User: The target is a DUF721 domain-containing protein from Candidatus Moranbacteria bacterium RBG_13_45_13, possibly just one domain: MKRIADLLNKKRNSRNSSDEIDEKTVESILFDFLGNEAGAVSRSDIKETKWKDYKFFIRASHPVVASEIWRRREKIMNGINERAGKEIIREIKVK

The starting design is an 83-residue minibinder: SLSDEEKAKRYREIMKNLDPEAMEFMAENVKEYEDYKLVIKVAIEQIKINARKAKEKGDEKDYKGYLKVLKKFEKLLKEAEAQ

Here is the predicted structure of the unmutated complex.
């Protein structure tokens, strides 16, 4: 049986708990944060991201980029949690 | 590309804002990347600049941190150039 009443109400705060949240949403918040900075880090500098169990993993293409992300890790985490409306990330690991 | 100069310019723009702890993080991970020798050379020069600015601001904690991490990068450079 199909159900269509799917109303993409935006802002449907996060779709779920930390294990079920949409990783693309968390990714989008990361890239918005990076794009609002001086622009020294671009989307192509991020090789991989993964969100699981309150941890957000970011793998960068360059050590200089990794260091910049690492330096900002607390601000990135806070920005994600603010937009999610709750604490979905407690630790960012950068490599 | 192709240009080490263009890469170095980008690295300097990012490194200007790195505190000693972020530089330390970079030192611990730099060898995993292909152009690590260029990164080390650029870091040595930029850390000297960051250290001077920290001293001018009276930020002794950062100043000492930059001097410590500078020694780490100088050691990495010697290792990279060793026979």
């Amino acid at each position: 049986m199909k159900r269509i009443a799917d109303l993409l109400n935006k802002k449907r705060n996060s779709r779920n708990s930390s294990d079920e949240i949409d990783e693309k949403t968390v990714e989008s918040i990361l890239f918005d944060f990076l794009g609002n900075e001086a622009g020294a880090v671009s989307r192509s500098d991020i090789k991989e991201t993964k969100w699981k169990d309150y941890k957000f993993f970011i793998r960068a293409s360059h050590p200089v980029v990794a260091s910049e992300i690492w330096r900002r890790r607390e601000k990135i985490m806070n920005g994600i949690n603010e937009r999610a409306g709750k604490e979905i990330i407690r630790e960012i690991k950068v490599k | 590309s192709l240009s080490d100069e263009e890469k170095a310019k980008r690295y300097r723009e990012i490194m200007k804002n790195l505190d000693p702890e972020a530089m330390e993080f970079m030192a611990e991970n730099v060898k995993e990347y292909e152009d690590y020798k260029l990164v080390i050379k650029v870091a040595i020069e930029q850390i000297k600049i960051n250290a001077r600015k920290a001293k001018e601001k009276g930020d002794e904690k950062d100043y000492k941190g930059y001097l410590k991490v500078l020694k780490k990068f100088e050691k990495l450079l010697k290792e990279a150039e060793a026979q």

Where do they meet?

Model: The binder covers the target's helical stretch from Pro63 to Arg71, reaching Ala40, Asp45, Ser61, His62 and strand residue Val94 around it. Every structure and binding effect here is computed, not measured.

User: The first trial is p.Tyr33Leu. The binder's loop residue Tyr33 rests against target Ser61, His62 and Pro63. Should I expect this mutation to change binding?

Model: Yes, much for the worse: the variant has no reliably predicted placement. Leucine probably cannot replace the broad ring lying against His62 and Pro63.

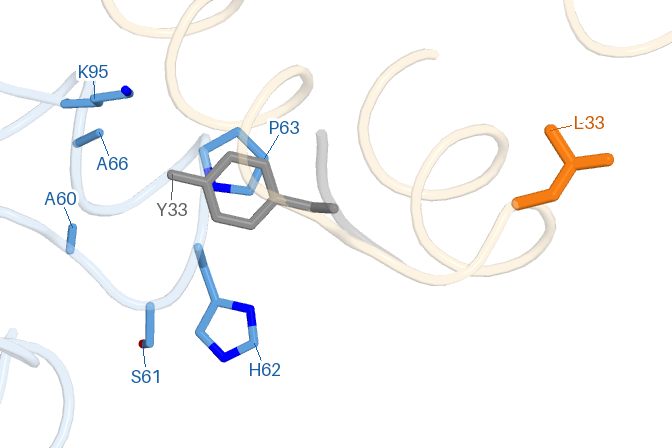
p.Tyr33Leu laid onto the earlier pose near Ser61, His62 and Pro63, with the old side chain gray, the new orange and target residues blue. Each close-up shows one of several predicted models, with close polar atoms joined by dashes; the discussion ignores those that don't recur across predictions.

User: Binder Leu18, in the loop after helix 1, touches target Ser67 and Glu68. Does p.Leu18Arg make the modelled binder stickier?

Model: No, far less sticky, and its predicted position becomes uncertain. Although Glu68 offers an opposite charge, this spot seems to need a nonpolar side chain.

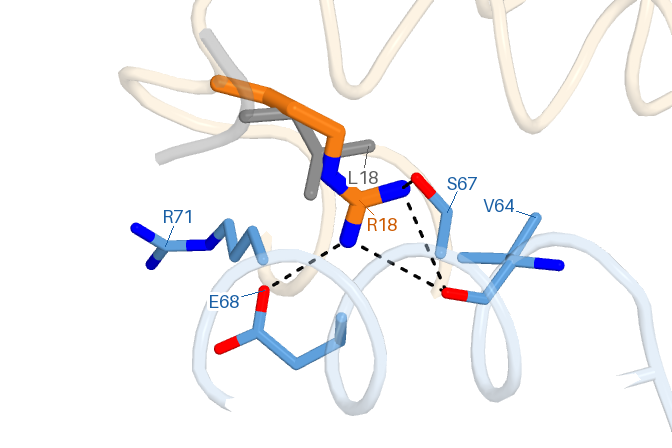
p.Leu18Arg beside target Val64, Ser67, Glu68 and Arg71.

User: Is p.Leu18Lys, replacing that same contact with Ser67 and Glu68, predicted to strengthen or weaken binding?

Model: It is predicted to weaken it greatly, again with no dependable docking. Partly burying a positive charge near target Arg71 may be costly.

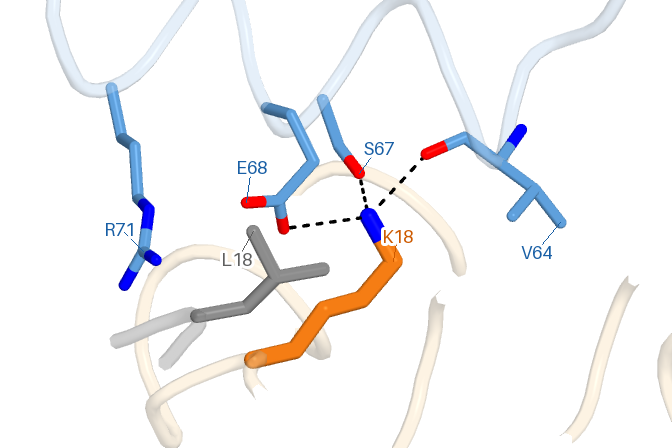
p.Leu18Lys beside target Val64, Ser67, Glu68 and Arg71.

User: Phe25, in binder helix 2, meets target Ala66, Ser67, Trp70 and Val94. Is p.Phe25Leu predicted to bind better than the incumbent, the best design so far?

Model: No, they come out on par, so Phe25 stays. Leucine keeps only Trp70, which binder Ala22 loses. New links may compensate: a salt bridge from binder Glu21 to target Arg73, and a backbone hydrogen bond between binder Met26 and target Ser67.

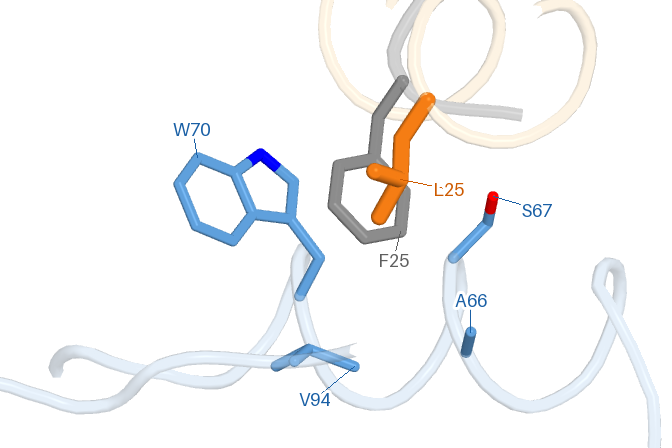
p.Phe25Leu with target Ala66, Ser67, Trp70 and Val94.

User: Ala22, also in helix 2, touches target Trp70. Should I expect p.Ala22Asp to leave binding intact?

Model: No, expect a large change for the worse, with no trustworthy bound arrangement. A carboxylate beside the tryptophan ring would probably shed water without adequate compensation.

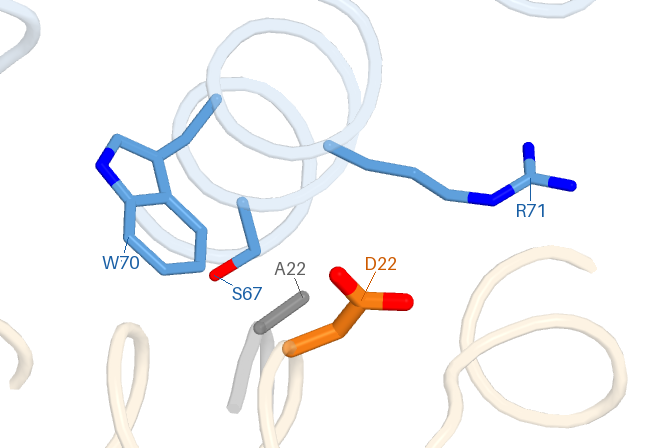
p.Ala22Asp near target Ser67, Trp70 and Arg71.

User: Back at Leu18, against Ser67 and Glu68, does p.Leu18Phe make the binder stickier in the prediction?

Model: Yes, far stickier, and it becomes the incumbent. The ring keeps both contacts and adds target Val64 and Arg71, apparently filling the space better without adding charge. Binder Val30 gains target Pro63, and Tyr33 hydrogen-bonds to the backbone of target Lys95. Binder Asn17 loses its backbone hydrogen bond to Arg71.

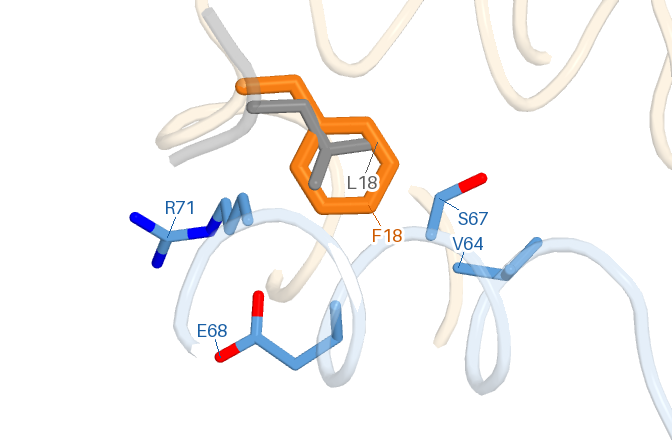
p.Leu18Phe among target Val64, Ser67, Glu68 and Arg71.

User: Arg10, in binder helix 1, forms a salt bridge with target Asp45 and a hydrogen bond to the backbone of target Ala40. Is p.Arg10Glu predicted to strengthen or weaken binding?

Model: It is predicted to weaken it. Glutamate makes no lasting target contact, presumably because it cannot donate that hydrogen bond and shares Asp45's charge.

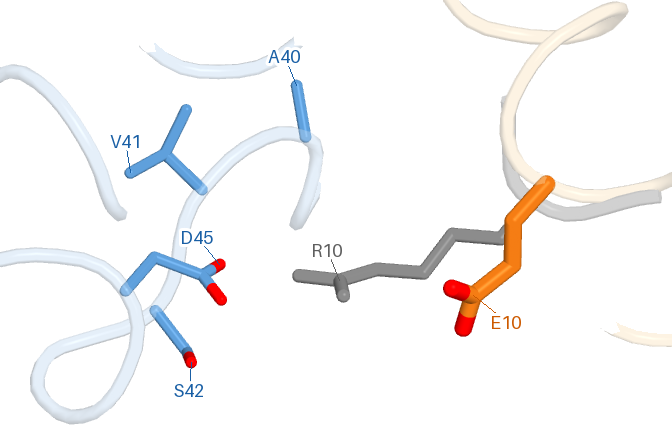
p.Arg10Glu near target Ala40, Ser42 and Asp45.

User: With Phe18 in place, Phe25 still meets Ala66, Ser67, Trp70 and Val94. Is p.Phe25Leu now predicted to bind better than the incumbent?

Model: No, it is predicted to be a much poorer binder. Leucine again keeps only Trp70. Hydrogen bonds appear from binder Ala22's backbone to Ser67 and from binder Asp35 to His62. However, Ala22 loses Arg71, binder Val39 loses Pro63, and Tyr33 loses its bond to Lys95. The Phe18 arrangement may depend more on this ring, so tolerance in one background need not transfer to another.

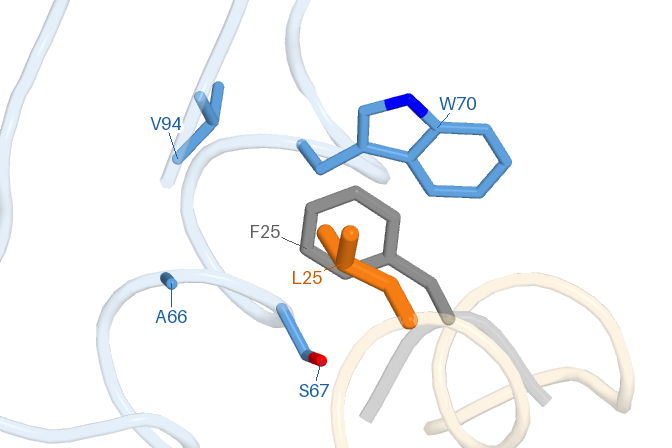
p.Phe25Leu in the Phe18 design, with target Ala66, Ser67, Trp70 and Val94.

User: In the incumbent, Ala22 lies against target Arg71. Should I expect p.Ala22Asn to change binding?

Model: Yes, expect it to be much worse. Asparagine touches Ser67 and Arg71 and hydrogen-bonds to Ser67's backbone, so the contacts alone do not explain the drop. Like aspartate, it may be too polar here.

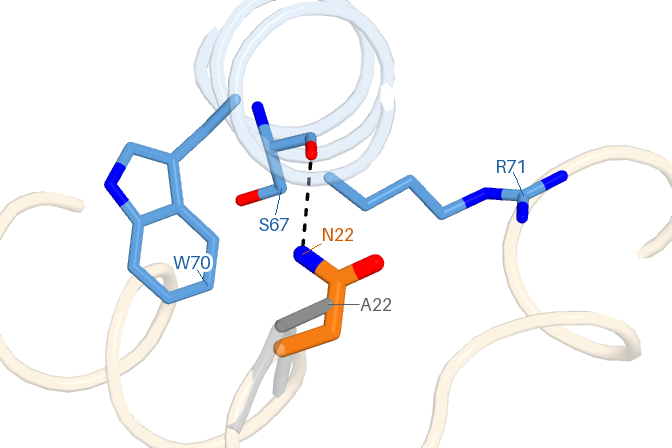
p.Ala22Asn near target Ser67, Trp70 and Arg71.

User: Glu21, in binder helix 2, leans on target Trp70. Does p.Glu21Lys make the modelled binder stickier?

Model: No, about equally sticky, so Glu21 remains. Lysine also lies against Trp70, suggesting that the side chain's carbon stretch matters more than its charge.

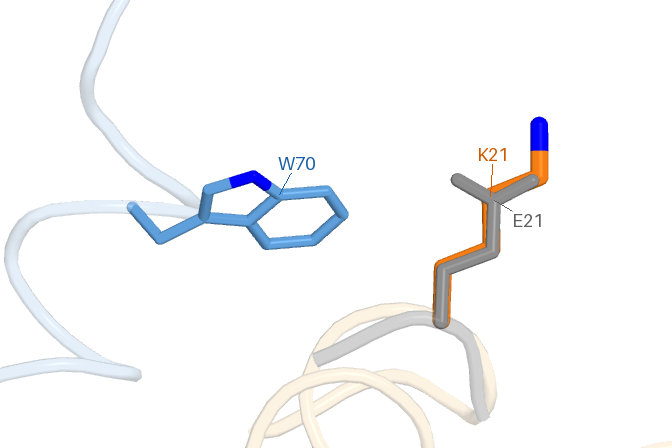
p.Glu21Lys beside target Trp70.

User: Met15, in binder helix 1, contacts target Val64. Is p.Met15Leu predicted to strengthen or weaken binding?

Model: Neither; predicted binding stays about the same, and Met15 is kept. Leucine preserves the Val64 contact, while Met26 gains Ser67 and Phe18 loses Val64. Either hydrophobic side chain seems adequate.

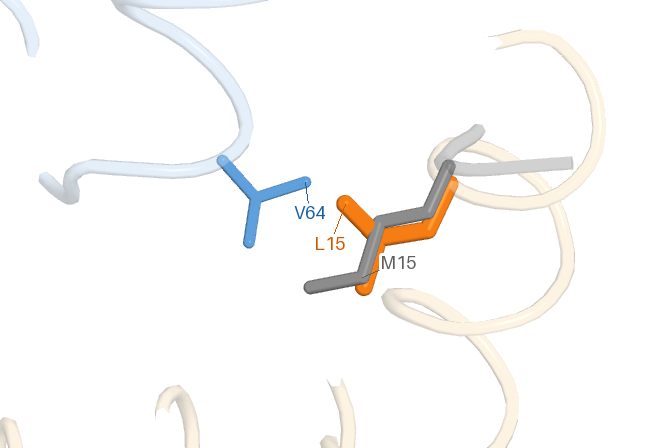
p.Met15Leu beside target Val64.

User: p.Arg10Leu replaces the arginine bonded to Ala40 and Asp45. Is this variant predicted to be a better binder than the incumbent?

Model: No, a poorer one in the prediction. Leucine touches Ala40 but makes neither polar bond, and Phe18 slips off Val64. Nonpolar contact apparently cannot replace those bonds.

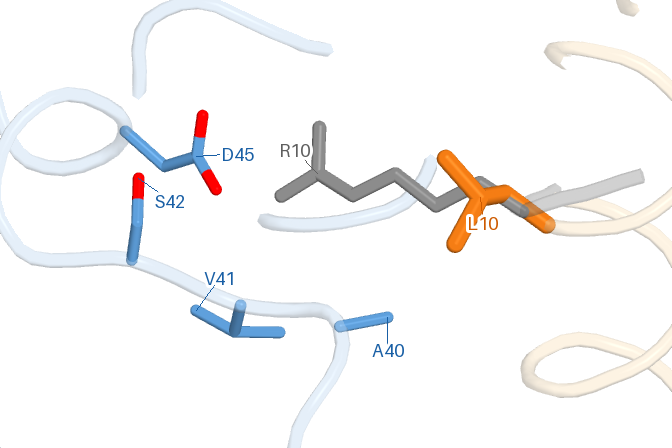
p.Arg10Leu near target Ala40, Ser42 and Asp45.

User: Phe18 sits among Val64, Ser67, Glu68 and Arg71. Should I expect p.Phe18Tyr to leave binding intact?

Model: No, expect a large loss, with the binder no longer placed reliably. Tyrosine adds only a hydroxyl, which may lack room or a hydrogen-bonding partner.

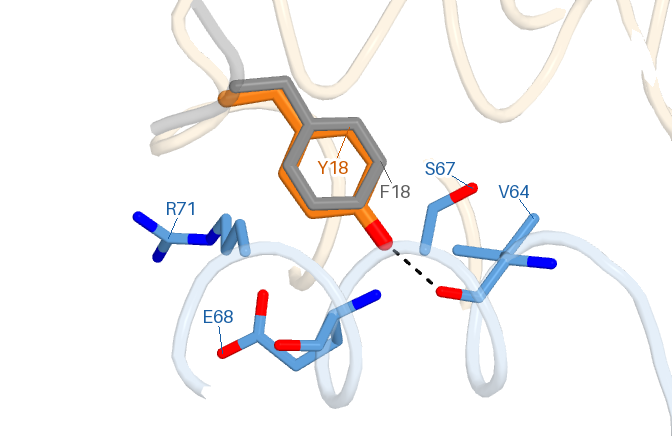
p.Phe18Tyr among target Val64, Ser67, Glu68 and Arg71.

User: Does p.Phe18Asp, replacing the ring that touches those same residues, make the predicted binder stickier?

Model: No, far less sticky, and no convincing complex emerges. Aspartate probably leaves the space underfilled while bringing negative charge close to Glu68.

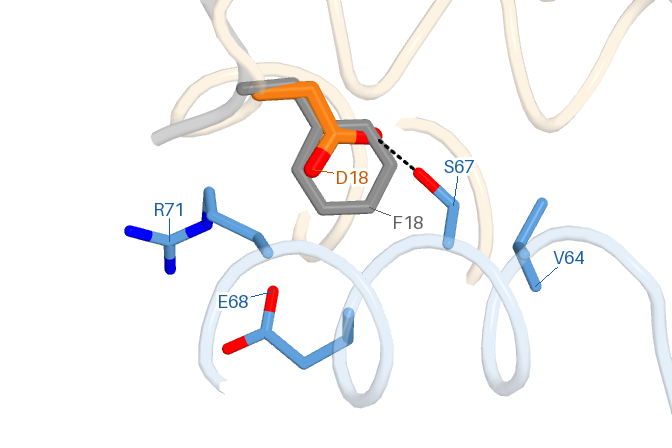
p.Phe18Asp among target Val64, Ser67, Glu68 and Arg71.

User: Is p.Arg10Ser, at the residue linking to Ala40 and Asp45, predicted to strengthen or weaken binding?

Model: It is predicted to weaken it. Serine holds no stable target contact, and Phe18 loses Arg71. Like glutamate and leucine, it lacks the reach and positive charge that seem to matter here.

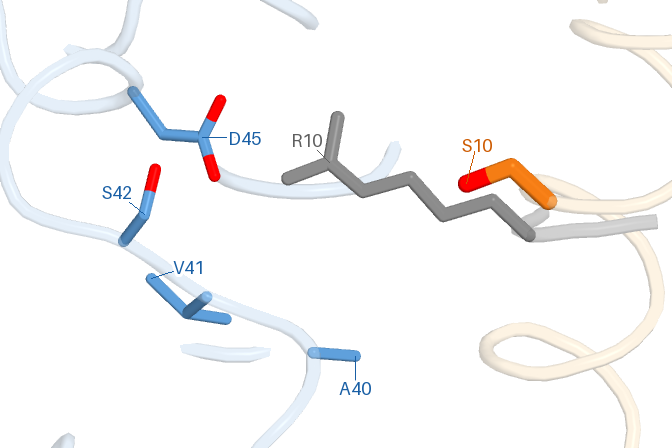
p.Arg10Ser near target Ala40, Ser42 and Asp45.

User: Ala22 still rests against Arg71. Is p.Ala22Thr predicted to bind better than the incumbent?

Model: Yes, it is the better predicted binder and becomes the incumbent. Threonine touches Ser67, Trp70 and Arg71. Met26 gains Ser67, while Phe18 loses Arg71 and Phe25 loses Ala66. Threonine's compact branch, with its methyl group, may fill this gap in a way that the more polar aspartate and asparagine cannot.

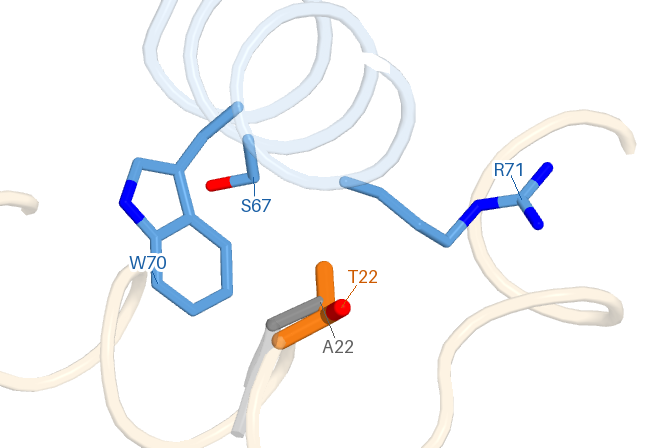
p.Ala22Thr near target Ser67, Trp70 and Arg71.

User: Which design is best overall?

Model: It is p.Leu18Phe/p.Ala22Thr, which has a confidently modelled interface and is predicted to bind far better than the start: SLSDEEKAKRYREIMKNFDPETMEFMAENVKEYEDYKLVIKVAIEQIKINARKAKEKGDEKDYKGYLKVLKKFEKLLKEAEAQ

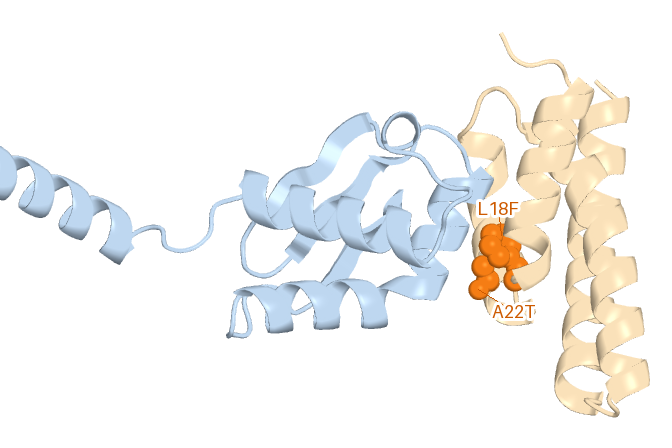
The final complex, with the target pale blue, the binder pale orange, and Phe18 and Thr22 as orange spheres.

User: What does this target want from a binder?

Model: The predictions favor largely nonpolar cover along its Pro63 to Arg71 helix. On the binder, that means phenylalanine at 18 against Val64, Ser67 and Glu68, compact threonine at 22 against Ser67, Trp70 and Arg71, and phenylalanine at 25 against Ser67 and Trp70. They also favor Tyr33 over His62 and Pro63, and Arg10 bonding to Ala40 and Asp45.

Position 15 accepts methionine or leucine, and 21 glutamate or lysine. Binder Tyr11, Ile14, Met26, Val30 and Val39 add cover around Pro63 and Val64, though none is tested by mutation.

The predictions disfavor charge or tyrosine at 18, aspartate or asparagine at 22, replacing Arg10, leucine at 33, and leucine at 25 once Phe18 is present.